# Reviewing a minibinder against excinuclease ABC subunit C

The starting design is a 68-residue minibinder that lays two helices and an N-terminal loop against a sequence from Bacteroidota excinuclease ABC subunit C.

Target sequence: MNYFYILFSENLNQYYVGHTSESLEERLRKHLSNHSGFTGKTKDWIVVYFEEFETKSLAYKRELEVKKWKSKVRIIKLIKSSAG

Starting design: QSPRSPRDMTPEEFERFFERQMRVLAEVYAEPIRKSEDRERVYREYLRAYRRPMRVYDRYYRELFGEQ

Predicted starting complex, target first:
Amino acid sequence: MNYFYILFSENLNQYYVGHTSESLEERLRKHLSNHSGFTGKTKDWIVVYFEEFETKSLAYKRELEVKKWKSKVRIIKLIKSSAG
Amino acid sequence: QSPRSPRDMTPEEFERFFERQMRVLAEVYAEPIRKSEDRERVYREYLRAYRRPMRVYDRYYRELFGEQ
Repeated sequence: MNYFYILFSENLNQYYVGHTSESLEERLRKHLSNHSGFTGKTKDWIVVYFEEFETKSLAYKRELEVKKWKSKVRIIKLIKSSAG
Repeated sequence: QSPRSPRDMTPEEFERFFERQMRVLAEVYAEPIRKSEDRERVYREYLRAYRRPMRVYDRYYRELFGEQ
């Protein structure tokens, strides 16, 4: 299964957007173990949202779409919206 | 065309999904705590990292499954 996902850190009050072909748990483990890059700034990341996709390419396109928003408000709306 | 997300989870599925994430956090900290020359400091870092997502979980649980 392929995922588009959003992490949130309360410590930073920031969101991180990504995609993966791994389980969400394994992807989260890699983020929490990584001491560099944006997600290496803190260890309190959790997955707060995800969408499943049949292919990695579709999950990646979704990630790129959401990244282009450059808008925390739109990300929050997405997390809270009922169905697409 | 119908992506699955936390909004499609039952409260019990969401609880298990969150518990799996907290287990991942505990596993990530197990080796650093064991190997650290200052285990108390690393353990305090873990406790801080643990308490924050618990507050976030409580907020999202209420928003998704709503009491009231």

The binder's loop follows the target strand from Y49 to E52. Helix 1 covers target L28, L32 and V47 and forms salt bridges with target E25 and R29. Helix 2 crosses target I46 and V48, with salt bridges to target E10 and K80. Below, residues belong to the binder unless labelled as the target's.

Binding has not been measured; every structure and outcome here is a computed prediction.

## Trial 1: R4->K/R16->E/E63->M

For R4->K/R16->E/E63->M, predicted affinity declines sharply from the starting design, which remains the incumbent. Beforehand, R4 rests on target E52, E63 pairs with target K80, and R16 has no stable contact. Methionine cannot keep that salt bridge, but the variant cannot be placed reliably, so the cause is unresolved.

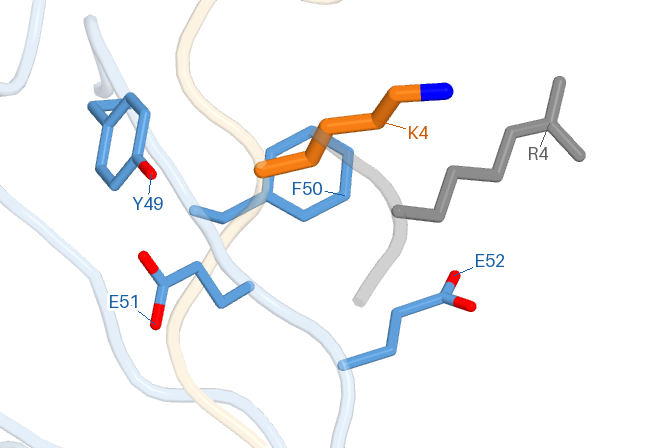
R4->K is overlaid on the earlier pose beside target Y49, F50, E51 and E52, with the old side chain gray, the new one orange and target residues blue. Here and below, any dashes link polar atoms that lie close in one sampled model; a bond that most other predictions lack is treated as absent in the text.

## Trial 2: R52->H/V56->L

The modelled complex suggests that R52->H/V56->L loosens binding relative to the incumbent. In helix 2, H52 still meets target E10, N11 and D44, but a mostly neutral histidine may suit this acidic patch less well. L56 keeps target F8 and I46, while both it and R55 lose their packing against target E10.

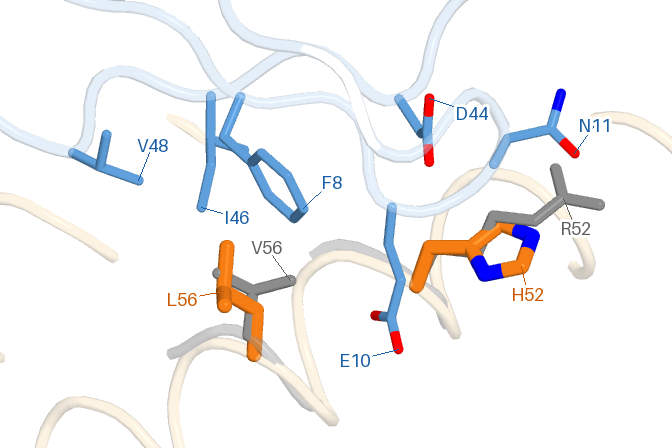
R52->H/V56->L is shown among target F8, E10, N11, D44 and I46.

## Trial 3: R4->Y/A49->Y

The R4->Y/A49->Y variant probably binds about as well as the incumbent, and is not kept. Y4 only grazes the strand where arginine rested on target E52. The new tyrosine in helix 2 adds target D44 to alanine's contact with target K43, so a small gain may offset a small loss.

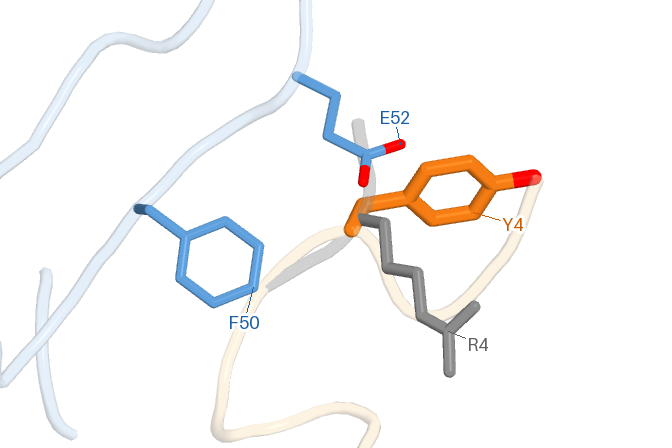
R4->Y is shown beside target F50 and E52.

## Trial 4: R7->I/R52->Y

The binder is changed by R7->I/R52->Y, and a large impairment of binding is predicted. In the loop, I7 keeps target S82 but loses arginine's hydrogen bond to the backbone of target S81. Y52 retains its neighbours, yet offers no positive charge to target E10 and D44. Either loss could matter.

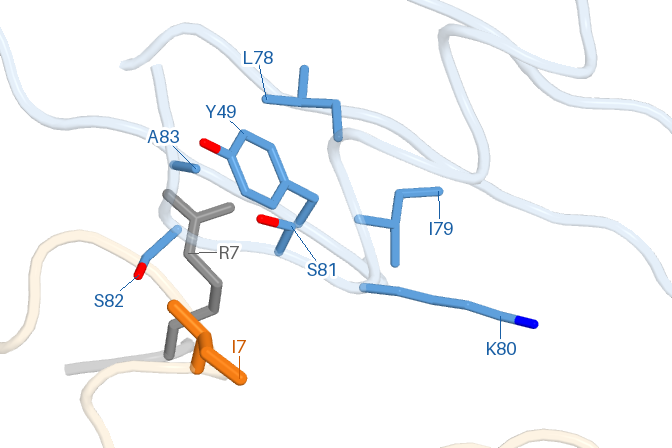
R7->I is shown with target Y49 and the stretch from L78 to A83.

## Trial 5: P32->R/E63->L

Placed in the incumbent, P32->R/E63->L shifts predicted binding favorably, and both changes carry forward. L63 gives up the salt bridge but still lies against target K80, whose long aliphatic stem can suit leucine. Position 32 has no steady contact before or after; removing proline may stabilize helix 1. The contacts alone do not explain the gain.

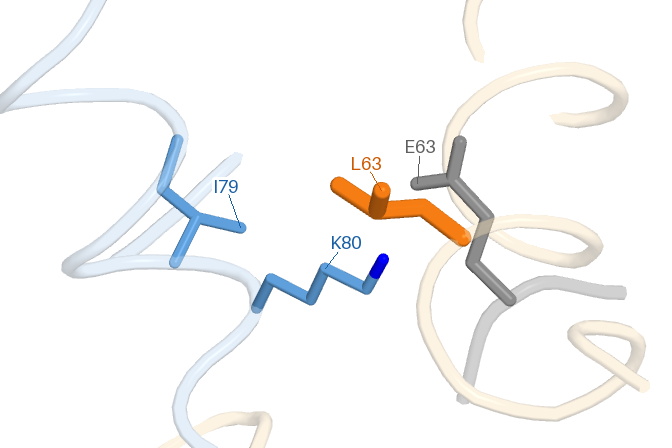
E63->L is shown beside target I79 and K80.

## Trial 6: R52->K/L63->F

Modelled with the target, R52->K/L63->F is seemingly a weaker binder than the incumbent. K52 keeps the charge and hydrogen bonds to target N11, but loses target E10, perhaps because lysine has less reach than arginine. F63 meets target K80 as leucine does, gaining no partner for its extra bulk.

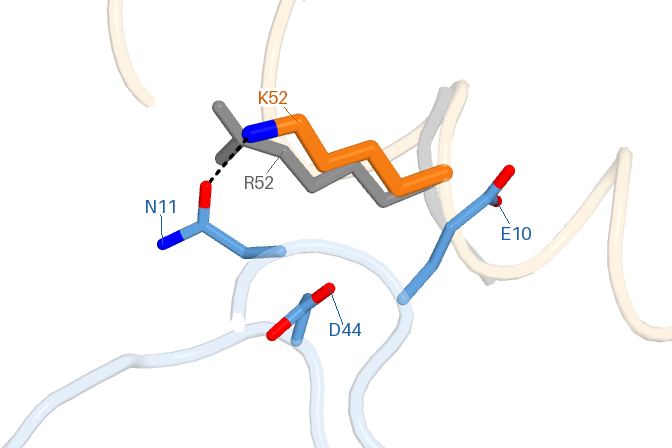
R52->K is shown with target E10, N11 and D44.

## Trial 7: F18->Y/A49->R

For F18->Y/A49->R, computed affinity falls below the incumbent's. Where alanine only brushes the target loop, R49 lies against target K43 and hydrogen bonds to target T42. Y18 stays on target I46. Like charges side by side, or a hydroxyl near a hydrophobic surface, may outweigh the added bond.

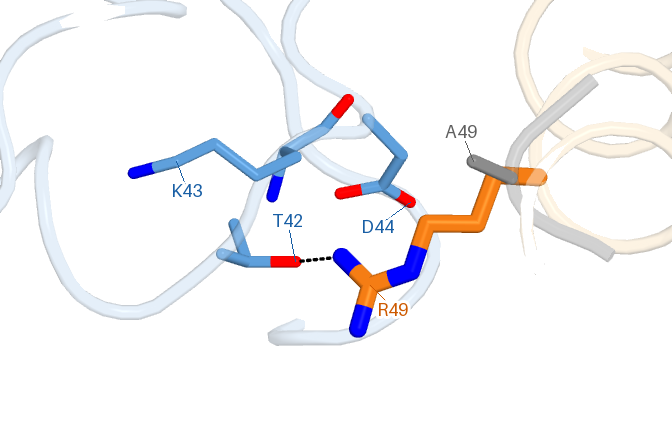
A49->R is shown beside target T42, K43 and D44.

## Trial 8: D8->W/Q21->M

Modelling suggests that D8->W/Q21->M greatly loosens binding versus the incumbent. Originally, D8 in the loop skims target A83, while Q21 in helix 1 touches target L28 and hydrogen bonds to the backbone of target V47. Methionine cannot replace that bond, but without a dependable pose neither change can be blamed.

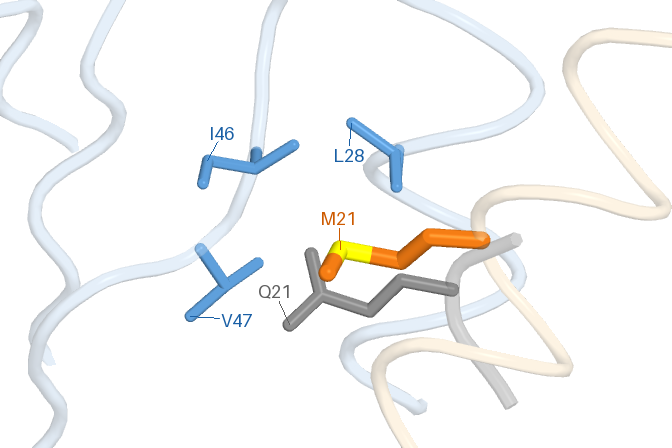
Q21->M is shown with target L28, I46 and V47.

## Trial 9: V24->Y/E67->D

Against the incumbent, V24->Y/E67->D is probably a far weaker binder. V24 nestles among E25, L28 and R29 on the target helix, whereas E67 in the tail has no lasting contact. Crowding by the large ring is plausible, though the variant's placement is too uncertain to confirm it.

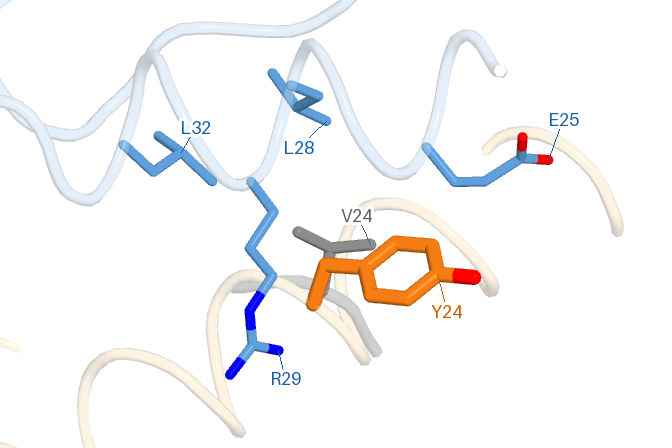
V24->Y is shown against target E25, L28, R29 and L32.

## Trial 10: P6->L/R7->H/V42->T

The binder takes P6->L/R7->H/V42->T, with no net effect on predicted binding, and the incumbent stays. L6 keeps target Y49 and F50 and adds a backbone hydrogen bond with the latter, plausibly through the amide hydrogen that proline lacks. H7 trades target S82 and A83 for target Y49 and bonds to the backbone of target L78, I79 and S81. Position 42 remains outside the interface.

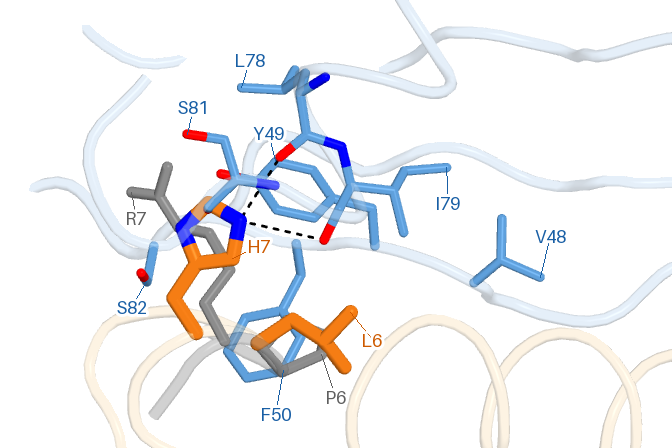
P6->L/R7->H is shown with target Y49, F50, L78, I79 and S81.

## Trial 11: P6->L/Y29->W/P53->A

Introduced into the incumbent, P6->L/Y29->W/P53->A gives a large favorable shift in predicted binding, and all three changes are kept. L6 again bonds to the backbone of target F50. Where tyrosine hardly reaches target K43, W29 in helix 1 lies against it and hydrogen bonds to its backbone.

A53 exchanges proline's contact with target D44 for a light touch on target I46, and may make helix 2 more regular. Since P6->L also appears in the neutral trial 10, the other two changes are likelier contributors, but neither is isolated.

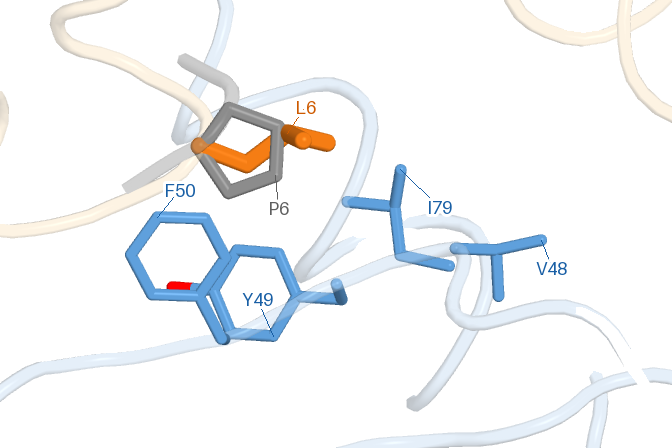
P6->L is shown beside target V48, Y49, F50 and I79.

## Trial 12: S5->F/L25->D/A53->W

In the modelled complex, S5->F/L25->D/A53->W appears to bind more weakly than the new incumbent. F5 stays on target E51, and W53 presses more fully on target I46. D25 puts a charge against target L32 in place of a hydrophobic partner, a likely penalty. W29 also loses its bond to target K43.

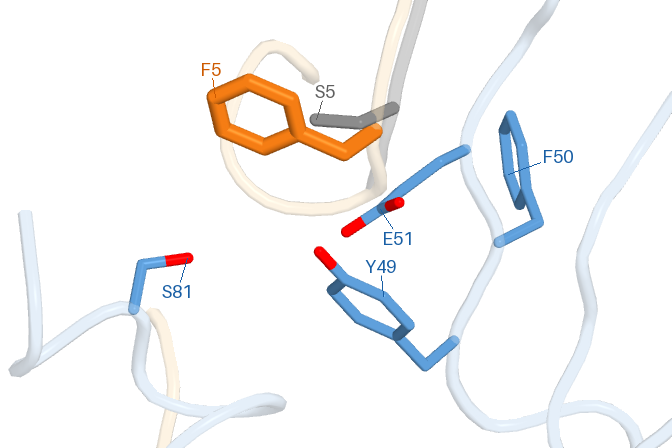
S5->F is shown with target Y49, F50, E51 and S81.

## Trial 13: F18->A/Y60->V

For F18->A/Y60->V, predicted affinity improves, and the variant becomes the incumbent. A18 lets go of target I46. V60 keeps target V48 but loses target I79 and tyrosine's hydrogen bond to target Y15. Elsewhere, R7 settles against target L78, I79 and S81, while Q21 loses its bond to target V47. Removing a ring from each helix may let the binder seat differently, though the contacts give no clear explanation.

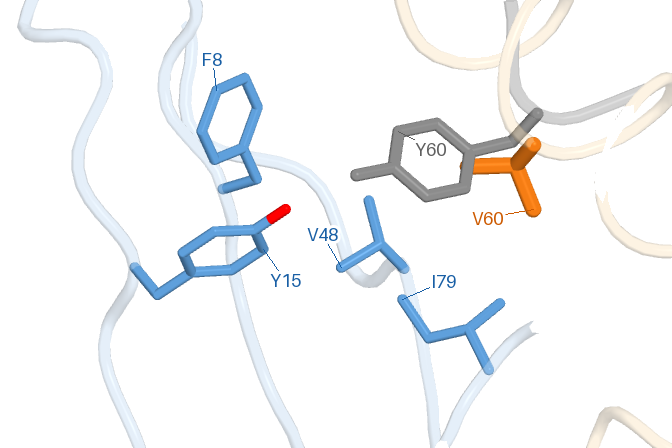
Y60->V is shown among target F8, Y15, V48 and I79.

## Trial 14: L6->P/Y57->F

The model suggests that L6->P/Y57->F leaves binding essentially unchanged, so the incumbent stands. P6 keeps its packing but forfeits the backbone bond with target F50. In helix 2, F57 stays on target I46 and, lacking the hydroxyl, loses the bond to the backbone of target V47. Q21 regains its own bond there, which may compensate.

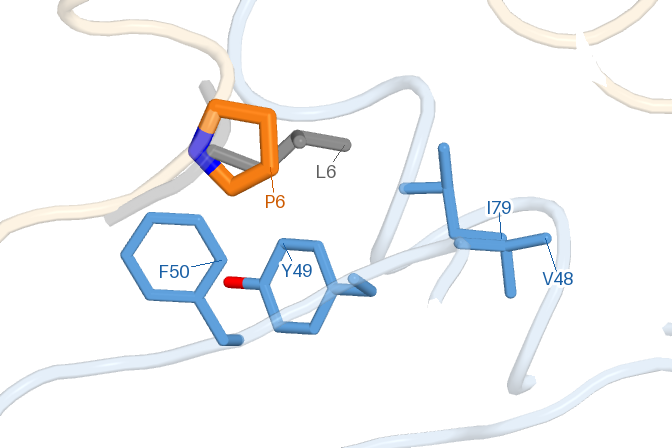
L6->P is shown beside target V48, Y49, F50 and I79.

## Trial 15: R4->A/L6->K/L63->V

Versus the incumbent, R4->A/L6->K/L63->V is probably the weaker binder. A4 loses the backbone bond with target E52, and K6 leaves target Y49 and F50 for target E51, suggesting that the loop slips along the strand. The shorter V63 keeps target K80 but no longer reaches the hydrophobic target residues I76 and I79.

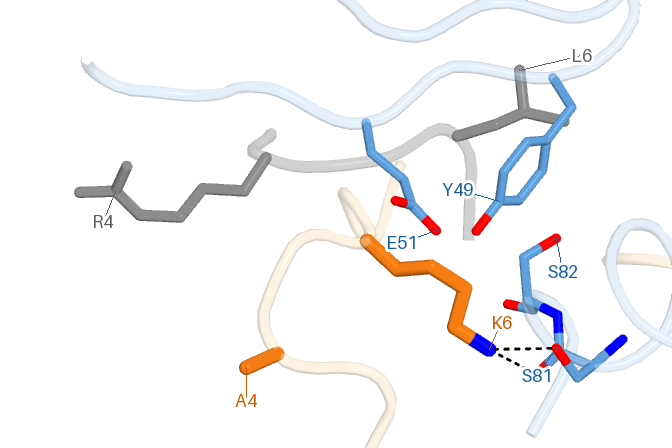
R4->A/L6->K is shown near target Y49, E51, S81 and S82, with the old binder laid onto the new pose.

## Trial 16: Q21->L/R32->E

The binder is changed by Q21->L/R32->E with no net effect expected on binding, and the incumbent is retained. L21 trades a hydrogen bond to target E25 for hydrophobic contact with target L28 and I46. E32 engages target K43 more than arginine does, as opposite charges might, while some packing elsewhere is lost. Glutamine thus seems dispensable at position 21 in this background.

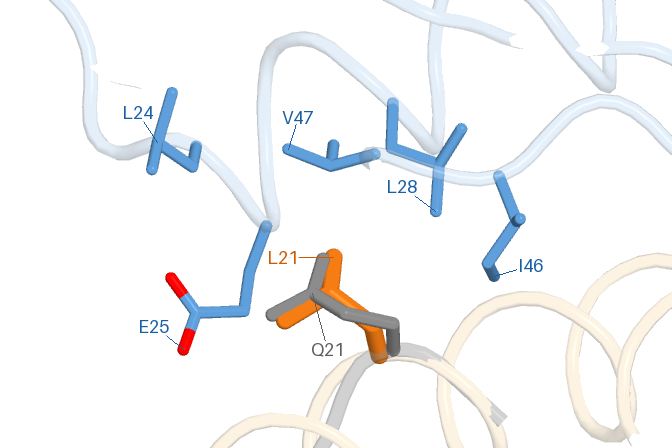
Q21->L is shown among target L24, E25, L28, I46 and V47.

## The final design

The best design comes from trial 13, carries P6->L/F18->A/Y29->W/P32->R/P53->A/Y60->V/E63->L, and is predicted to bind far better than the start, with a confidently modelled interface.

Final sequence: QSPRSLRDMTPEEFERFAERQMRVLAEVWAERIRKSEDRERVYREYLRAYRRAMRVYDRVYRLLFGEQ

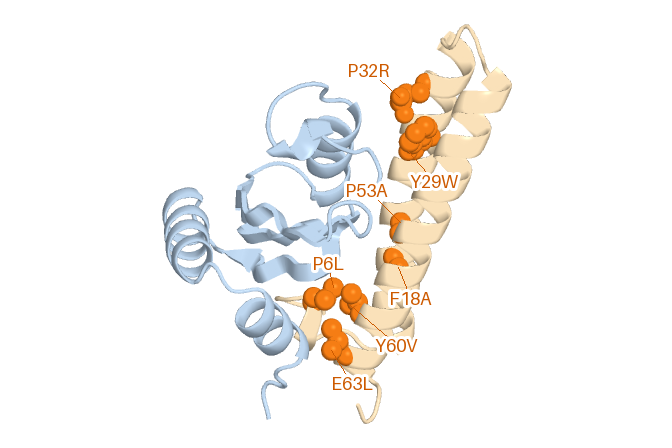
The final complex is shown with the target pale blue, the binder pale orange and side chains that differ from the start as orange spheres.

## What this target wants

The predictions favor a hydrophobic centre: F17 on target L24, V47 and F50; V24, L25 and V28 around target L28 and L32; and compact A53, V56 and V60 over target I46 and V48. At the edges, they favor tryptophan at 29 against target K43, leucine at 63 reaching target I76, I79 and K80, and helices without proline at 32 and 53.

Complementary charges ring this centre, with R20 at target E25, E27 at target R29, and R52, R55 and R59 around target E10. In the loop, leucine or proline at 6 covers target Y49 and F50, and arginine or histidine at 7 supplies hydrogen bonds.

Because changes always come in groups, individual warnings are inferences. The predictions argue against replacing R52, a large ring at 24, charge at 6 or 25, isoleucine at 7 and arginine at 49. They also favor fit over added bulk or extra hydrogen bonds, neither of which reliably helps.